Q: The target is a MORN repeat protein from Chitinophagaceae: MKIKHAYAKLLFRLFIILAIPFAGHAQKTKTANQPVYGKYGCTASRFSGGQIEYTPKGSFVIKANGTYTYYGFKEPSNGKFTVDKDGNLLFTGGYFNGGKAEKIDRPNKFFLTAPGISEHRWTCGLVN

The starting nanobody, numbered sequentially, is: QVQLVESGGGLVQPGGSLRLSCAASGSISSFLAVGWYRQAPGEQRESVASMSYSGSTYYADSVKGRFTISRDNAKNTVALQMNSLKPEDTAVYYCHALEDLGFDQYHYWGQGTQVTVSS

The two are predicted to dock like this:
Amino acid sequence: MKIKHAYAKLLFRLFIILAIPFAGHAQKTKTANQPVYGKYGCTASRFSGGQIEYTPKGSFVIKANGTYTYYGFKEPSNGKFTVDKDGNLLFTGGYFNGGKAEKIDRPNKFFLTAPGISEHRWTCGLVN
Amino acid sequence: QVQLVESGGGLVQPGGSLRLSCAASGSISSFLAVGWYRQAPGEQRESVASMSYSGSTYYADSVKGRFTISRDNAKNTVALQMNSLKPEDTAVYYCHALEDLGFDQYHYWGQGTQVTVSS
């Protein structure tokens, strides 16, 4: 299985190196810990009796304007998110309302929990 | 990379007790499961006990009621309390962690600690 590299989709503006960067890039403030924006596919895993059982849980898309859409139902579910100081996503509205995508020690992957999610967590990773 | 280091093995008489401990170099709260395997000479490695991230436990039938797995996420440790030990429990015991990242599975193993149950 290939890990999709979405780094090319998140354009780091390297104006600092090539253009004489003023410290006041109006759009460059706290870019550390920002997610790669795009589509994340989710699974739930259950470990029982020494075996892993996987259940697909659909996908969500996050955009730089702070919106997300979940595509796990017949109709999309829309909401918003913010990024905390550790790079976690904090959701409001939509299916993930009150939920959190916790950044883990792997690129472009999260553990997702929310009040509407019956499993303890979903593992979600960036796709195409 | 996660490293796992076992301790607490040794020689004990039948009916005795030992407590194995496993220290992890990374956060164990992020793993799908942590646990213990054992391997006696000439035998296949077998699962002894495991615990999911939600706290659900599994024990091999041969150790149920005698062994107890526990973990301390703040200290990044996993323990196996082994009571009422029998000669059949003699084996090398390995700490194990399972990291599951949406079908990307990683297994981490300690180097093992010897447990010998003999008169």

A: All structures and binding outcomes here are computed, and none has been measured.

Q: With tyrosine in place of the binder's Ser29 (CDR1), glutamate in place of Gly102 and aspartate in place of Tyr108 (both CDR3), how does binding compare?

A: It is predicted to be worse. Neither sequence docks convincingly, so contacts cannot explain why. The starting design remains the parent.

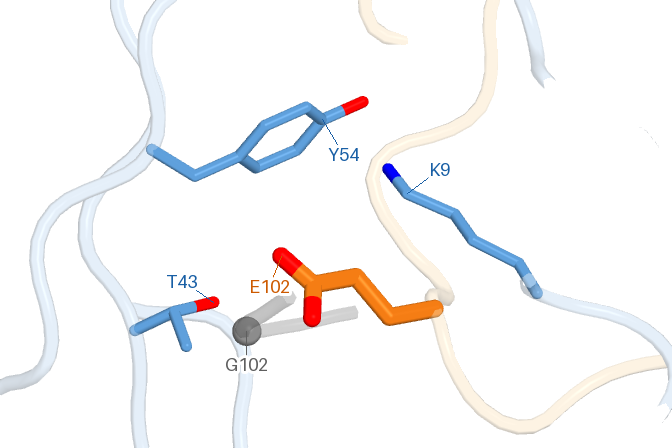
Glutamate in place of Gly102 near target Thr43 and Tyr54, old binder overlaid on the new pose (old side chain gray, new orange, target blue). Only one of the repeated predictions is pictured each time, with dashes for its possible hydrogen bonds; the text counts only contacts that most of the models share.

Q: If we put tyrosine in place of Ser30, arginine in place of Ser54 and glycine in place of Asp100, does the binder hold on differently?

A: Yes, it is predicted to hold better, and a credible pose emerges. Tyr30 in CDR1 lies against target Ile104, Asp105, Arg106 and Phe111, hydrogen bonding to Asp105's backbone. Arg54 in CDR2 meets target His120, and Gly100's backbone in CDR3 hydrogen bonds to target Lys109. No single mutation can take the credit, and all three enter the new parent.

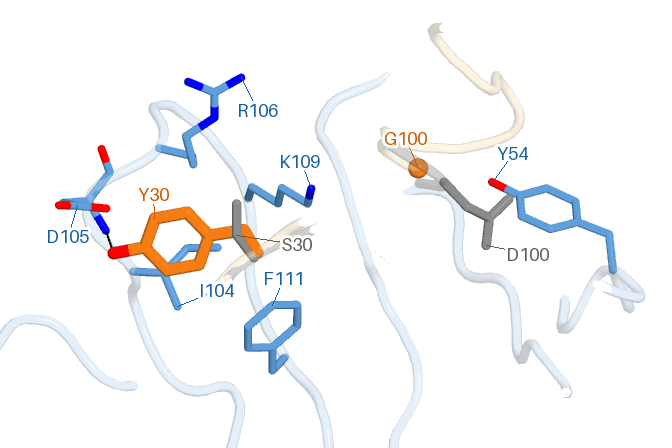
Tyrosine in place of Ser30 and glycine in place of Asp100 near target Ile104, Arg106 and Lys109, old binder overlaid on the new pose.

Q: Suppose aspartate goes in place of Tyr30. What happens?

A: Predicted binding weakens sharply, leaving no reliable pose. A short, charged side chain probably cannot replace the ring's broad contact with target Ile104 and Phe111, and target Asp105 may repel it.

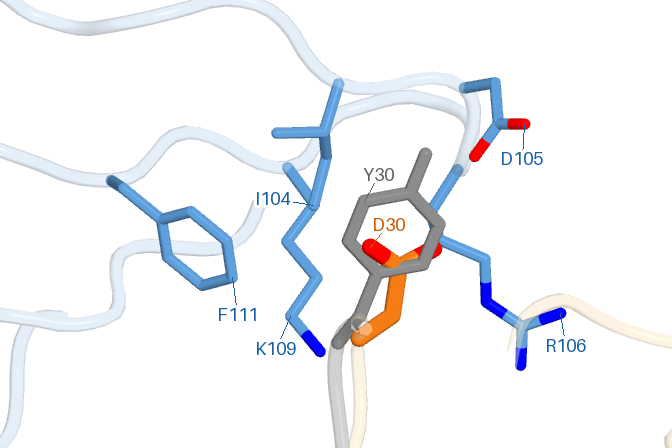
Aspartate in place of Tyr30 near target Ile104, Asp105 and Phe111, overlaid on the earlier pose.

Q: Are threonine in place of Ser27, phenylalanine in place of Leu32 and threonine in place of Tyr108 likely to be harmful?

A: Yes, likely very harmful, and the pose becomes uncertain. Ser27 has no consistent contact and Tyr108 only grazes target Arg106, whereas Leu32 nestles against target Ser45, Ile52 and Tyr54. A bulkier ring may crowd that site, though the mutations are not separated.

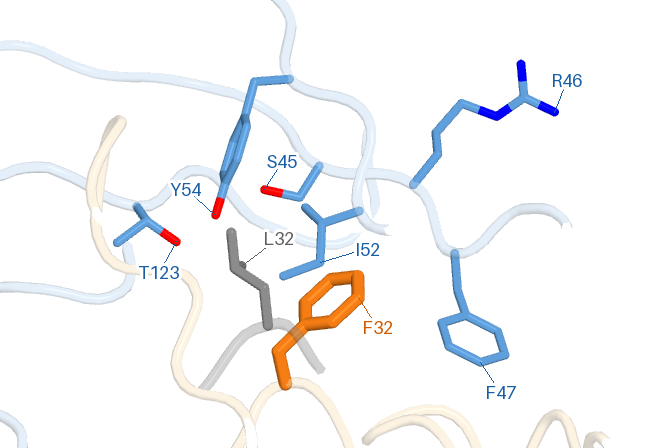
Phenylalanine in place of Leu32 near target Ser45, Ile52 and Tyr54.

Q: If the parent acquires histidine in place of Arg54, which way does binding move?

A: Downward, most likely, with no dependable pose. Arginine's long side chain rests on target His120, which the shorter histidine may struggle to reach.

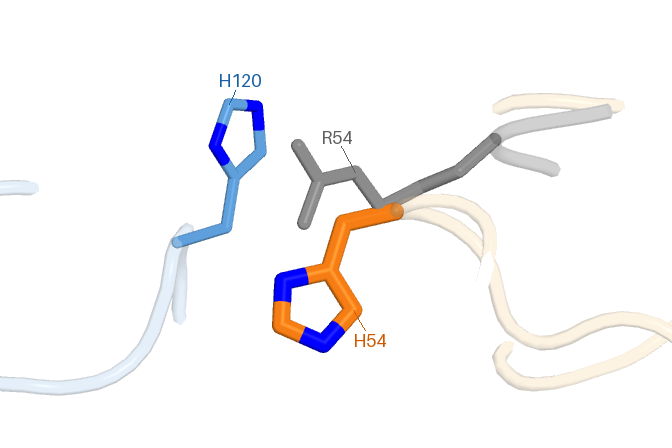
Histidine in place of Arg54 near target His120.

Q: How does the binder compare with arginine in place of Tyr30, histidine in place of Tyr58 and arginine in place of Gly100?

A: It is predicted to bind far worse and no longer docks clearly. The mutations affect Tyr30's patch, Tyr58's contact with target Phe47, Gly49 and Gly50, and the position bonded to target Lys109. Losing Tyr30 is a plausible cause, given the aspartate result, but the blame may be shared.

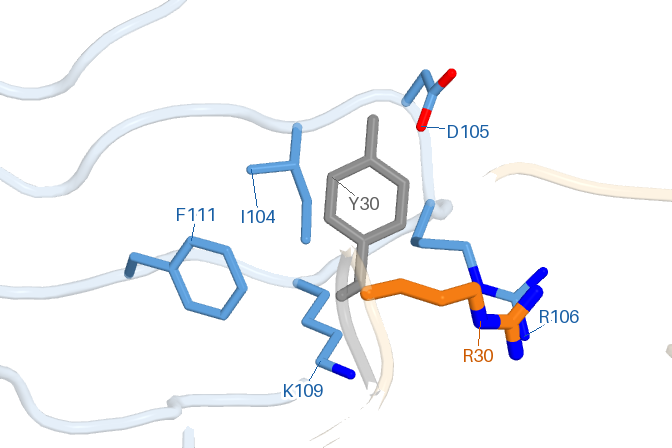
Arginine in place of Tyr30 near target Ile104, Arg106 and Phe111, overlaid on the earlier pose.

Q: Does glutamate in place of Gly102, by itself, change the hold?

A: Yes, the modelled hold is much weaker, with no settled pose. Gly102 skims target Gly41, Thr43, Tyr54, Thr123, Gly125 and Val127. CDR3 seems to pass too close to these residues to fit a long, charged side chain.

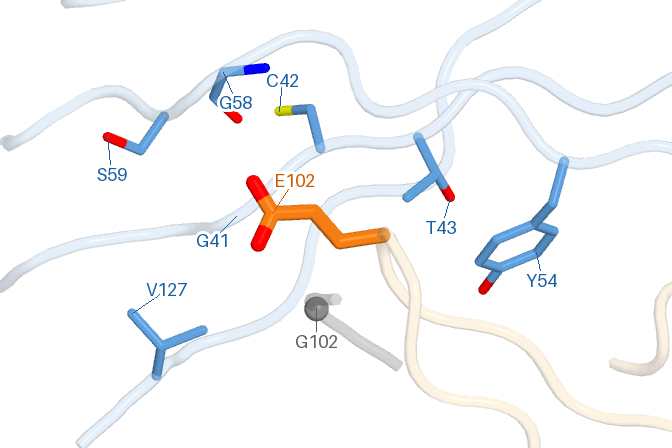
Glutamate in place of Gly102 near target Gly41, Thr43 and Tyr54, overlaid on the earlier pose.

Q: Suppose we introduce alanine in place of Tyr53?

A: Binding probably weakens, and the pose is uncertain. This CDR2 ring lies against target His120 and Arg121, flat groups that suit an aromatic partner. A methyl group presumably cannot cover them.

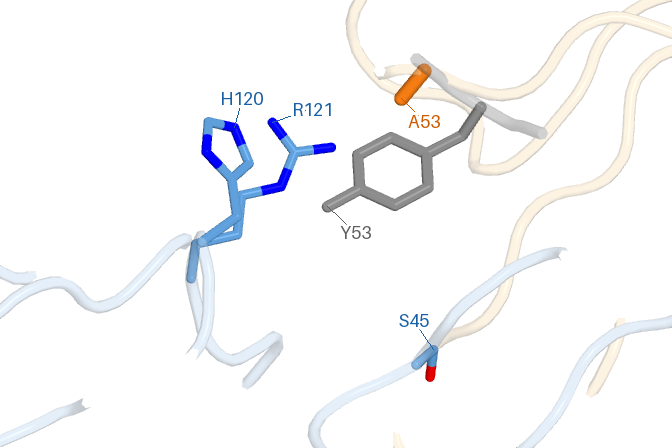
Alanine in place of Tyr53 near target His120 and Arg121.

Q: Is threonine in place of Ala33 likely to hurt?

A: No, the predicted gain is large, making this the new parent. Alanine touches only target Ile52, while threonine also reaches Phe47, perhaps filling a gap beside these hydrophobic residues. Binder Leu101 also gains target Ile104 and Phe111, and Gly100's hydrogen bond moves from target Lys109 to Thr123. Binder Glu99's salt bridge to Lys109 and Ser50's hydrogen bond to target Gly50 are lost.

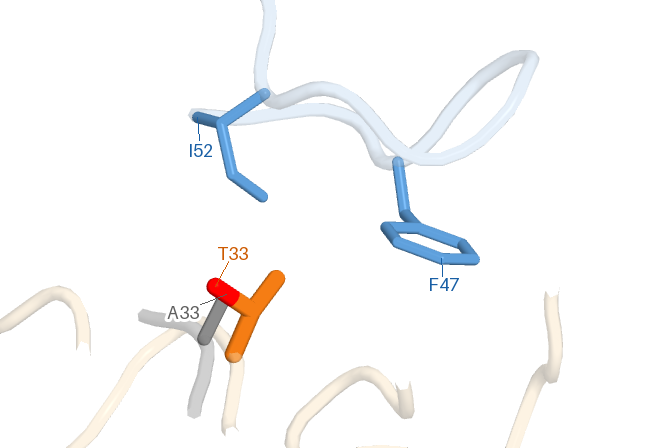
Threonine in place of Ala33 near target Phe47 and Ile52.

Q: Where does leucine in place of Glu99 take binding?

A: Steeply downward, most likely. Leucine still touches target Arg106 but cannot form glutamate's salt bridge with it. Binder Gly100, Leu101 and Gly102 all lose their contacts with target Thr123, suggesting that the charge pair anchors CDR3.

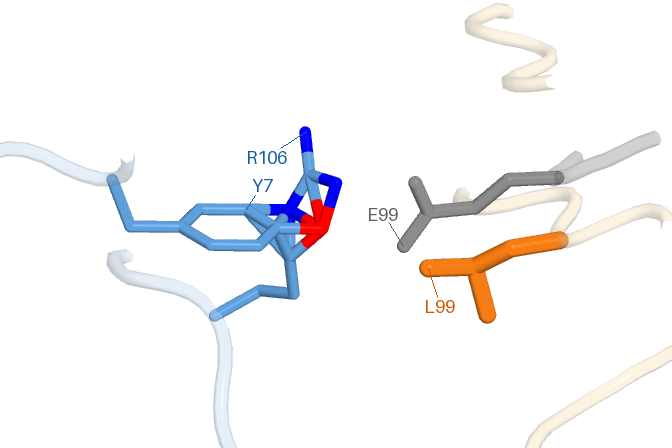
Leucine in place of Glu99 near target Arg106.

Q: How does the binder fare with valine in place of Leu101, histidine in place of Phe103 and methionine in place of Gln105?

A: It is predicted to bind much worse, without a trustworthy pose. In the parent, Leu101 touches target Ile104, Arg106, Lys109, Phe111 and Thr123; Phe103 covers target Gly41, Thr43 and Val127; and Gln105 meets target Tyr54. A shorter side chain at 101 and a more polar ring at 103 could both loosen packing, but neither is isolated.

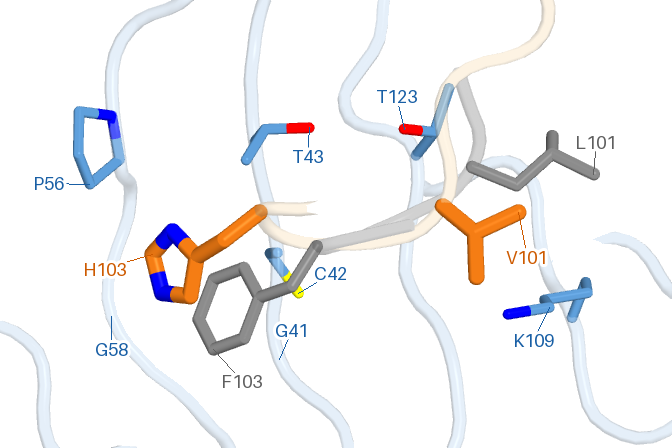
Valine in place of Leu101 and histidine in place of Phe103 near target Gly41, Thr43 and Thr123, overlaid on the earlier pose.

Q: Does arginine in place of the binder's Tyr106 alter its hold?

A: Yes, it is expected to weaken. The tyrosine makes no lasting contact, while the arginine brings positive charge near the target's own Arg106. Binder Leu101 gains a backbone hydrogen bond to target Lys109 but loses Ile104 and Phe111, and Gly100 loses its bond to target Thr123. Repulsion may contribute.

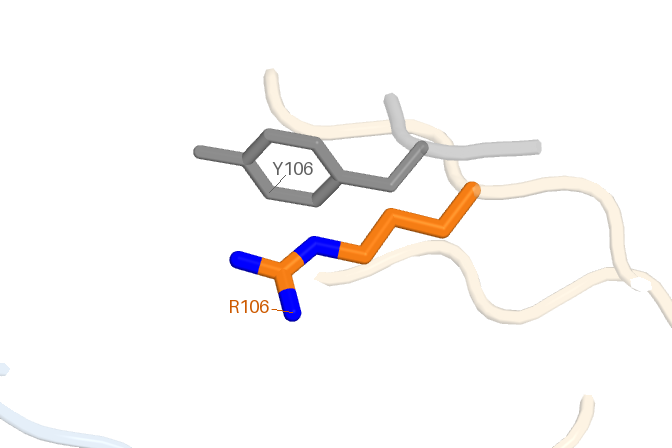
Arginine in place of Tyr106, with no target residue close enough to draw.

Q: Suppose arginine goes in place of Gly100, this time alone?

A: Probably little changes, and the parent stays. The backbone hydrogen bond to target Thr123 survives, and arginine picks up target Tyr54 as binder Leu32 loses it, perhaps an even trade. This hints that the earlier failure involving Arg100 owes more to its companion mutations, though that parent differs.

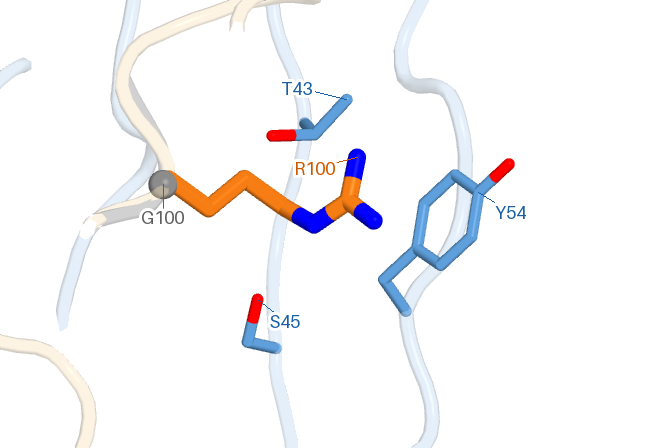
Arginine in place of Gly100 near target Thr43, Ser45 and Tyr54.

Q: Are phenylalanine in place of Tyr58, serine in place of Asp104 and arginine in place of Tyr106 likely to be harmful together?

A: No, they are predicted to help, and all three carry forward. Phe58 keeps tyrosine's contacts with target Phe47, Gly49 and Gly50, so the hydroxyl seems dispensable. Ser104 gives up aspartate's salt bridge to target Lys109, which binder Glu99 and Gly100 now engage. Binder Phe103 gains target Gly58, while the binder's Leu32, Gly100 and Leu101 lose target Ser45, Thr123 and Ile104, respectively.

The new arginine still sits near target Arg106, so any repulsion is apparently tolerable here. The contacts do not reveal which mutation drives the gain.

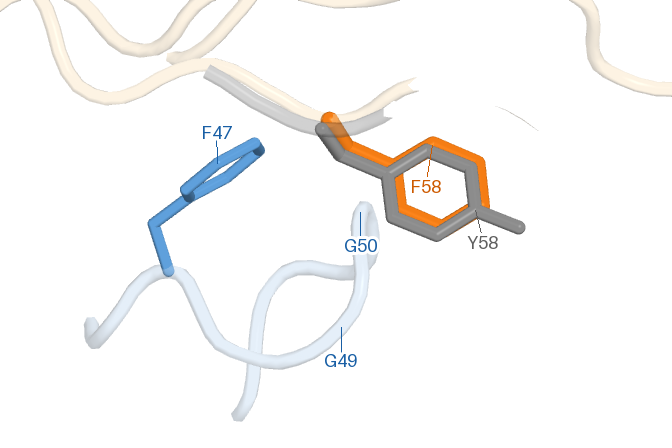
Phenylalanine in place of Tyr58 near target Phe47, Gly49 and Gly50.

Q: With threonine in place of Ser52, glycine in place of Leu101 and proline in place of Gly102, which way does binding go?

A: Far downward, most likely, with no clear pose. Ser52 touches target Phe47, Leu101 now only brushes the target, and Gly102's backbone hydrogen bonds to target Thr43. Proline restricts the backbone and lacks an amide hydrogen, so it may disrupt that arrangement, though the other mutations could contribute.

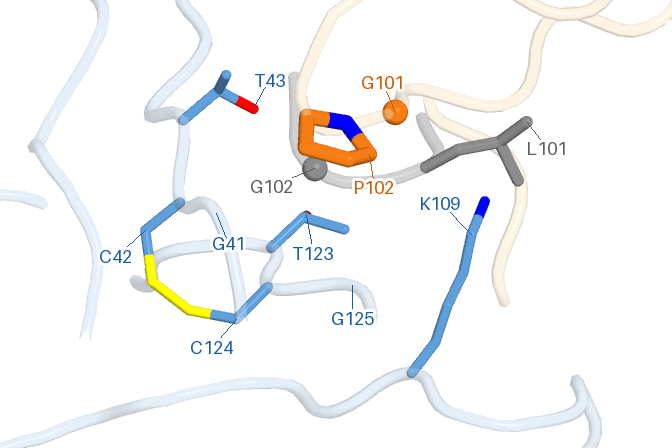
Proline in place of Gly102 and glycine in place of Leu101 near target Thr43, Lys109 and Thr123.

Q: Which design is best overall?

A: The one carrying Tyr30, Thr33, Arg54, Phe58, Gly100, Ser104 and Arg106, whose interface is confidently modelled and whose predicted binding far exceeds the start's: QVQLVESGGGLVQPGGSLRLSCAASGSISYFLTVGWYRQAPGEQRESVASMSYRGSTFYADSVKGRFTISRDNAKNTVALQMNSLKPEDTAVYYCHALEGLGFSQRHYWGQGTQVTVSS

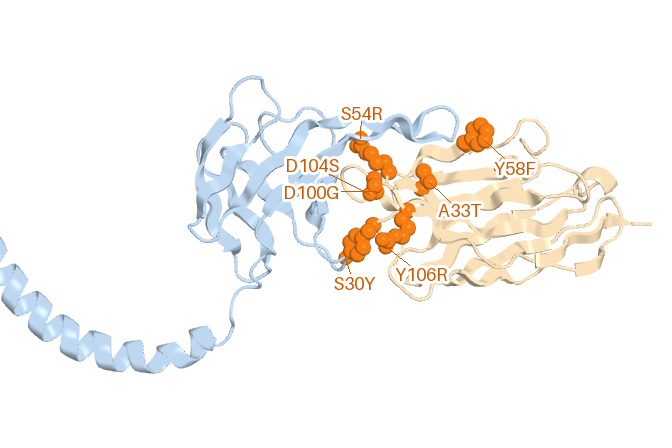
The final complex, target pale blue and binder pale orange, with side chains that differ from the start as orange spheres.

Q: What does this target want from a binder?

A: In CDR1, the predictions favor tyrosine at 30 against target Ile104 and Phe111, and threonine at 33 against target Phe47 and Ile52, with Leu32 alongside. In CDR2, they favor an aromatic ring at 53 and arginine at 54 around target His120, plus a ring at 58 on target Phe47. In CDR3, they favor glutamate at 99 paired with target Arg106 and Lys109, and glycine at 102 close to target Thr43, with Phe103 packing nearby. Position 100 tolerates glycine or arginine.

They disfavor charge at 30, shorter side chains at 53 or 54, losing the acid at 99 and adding bulk at 102. Arginine at binder position 106 is unfavorable alone and acceptable only in the combination seen here.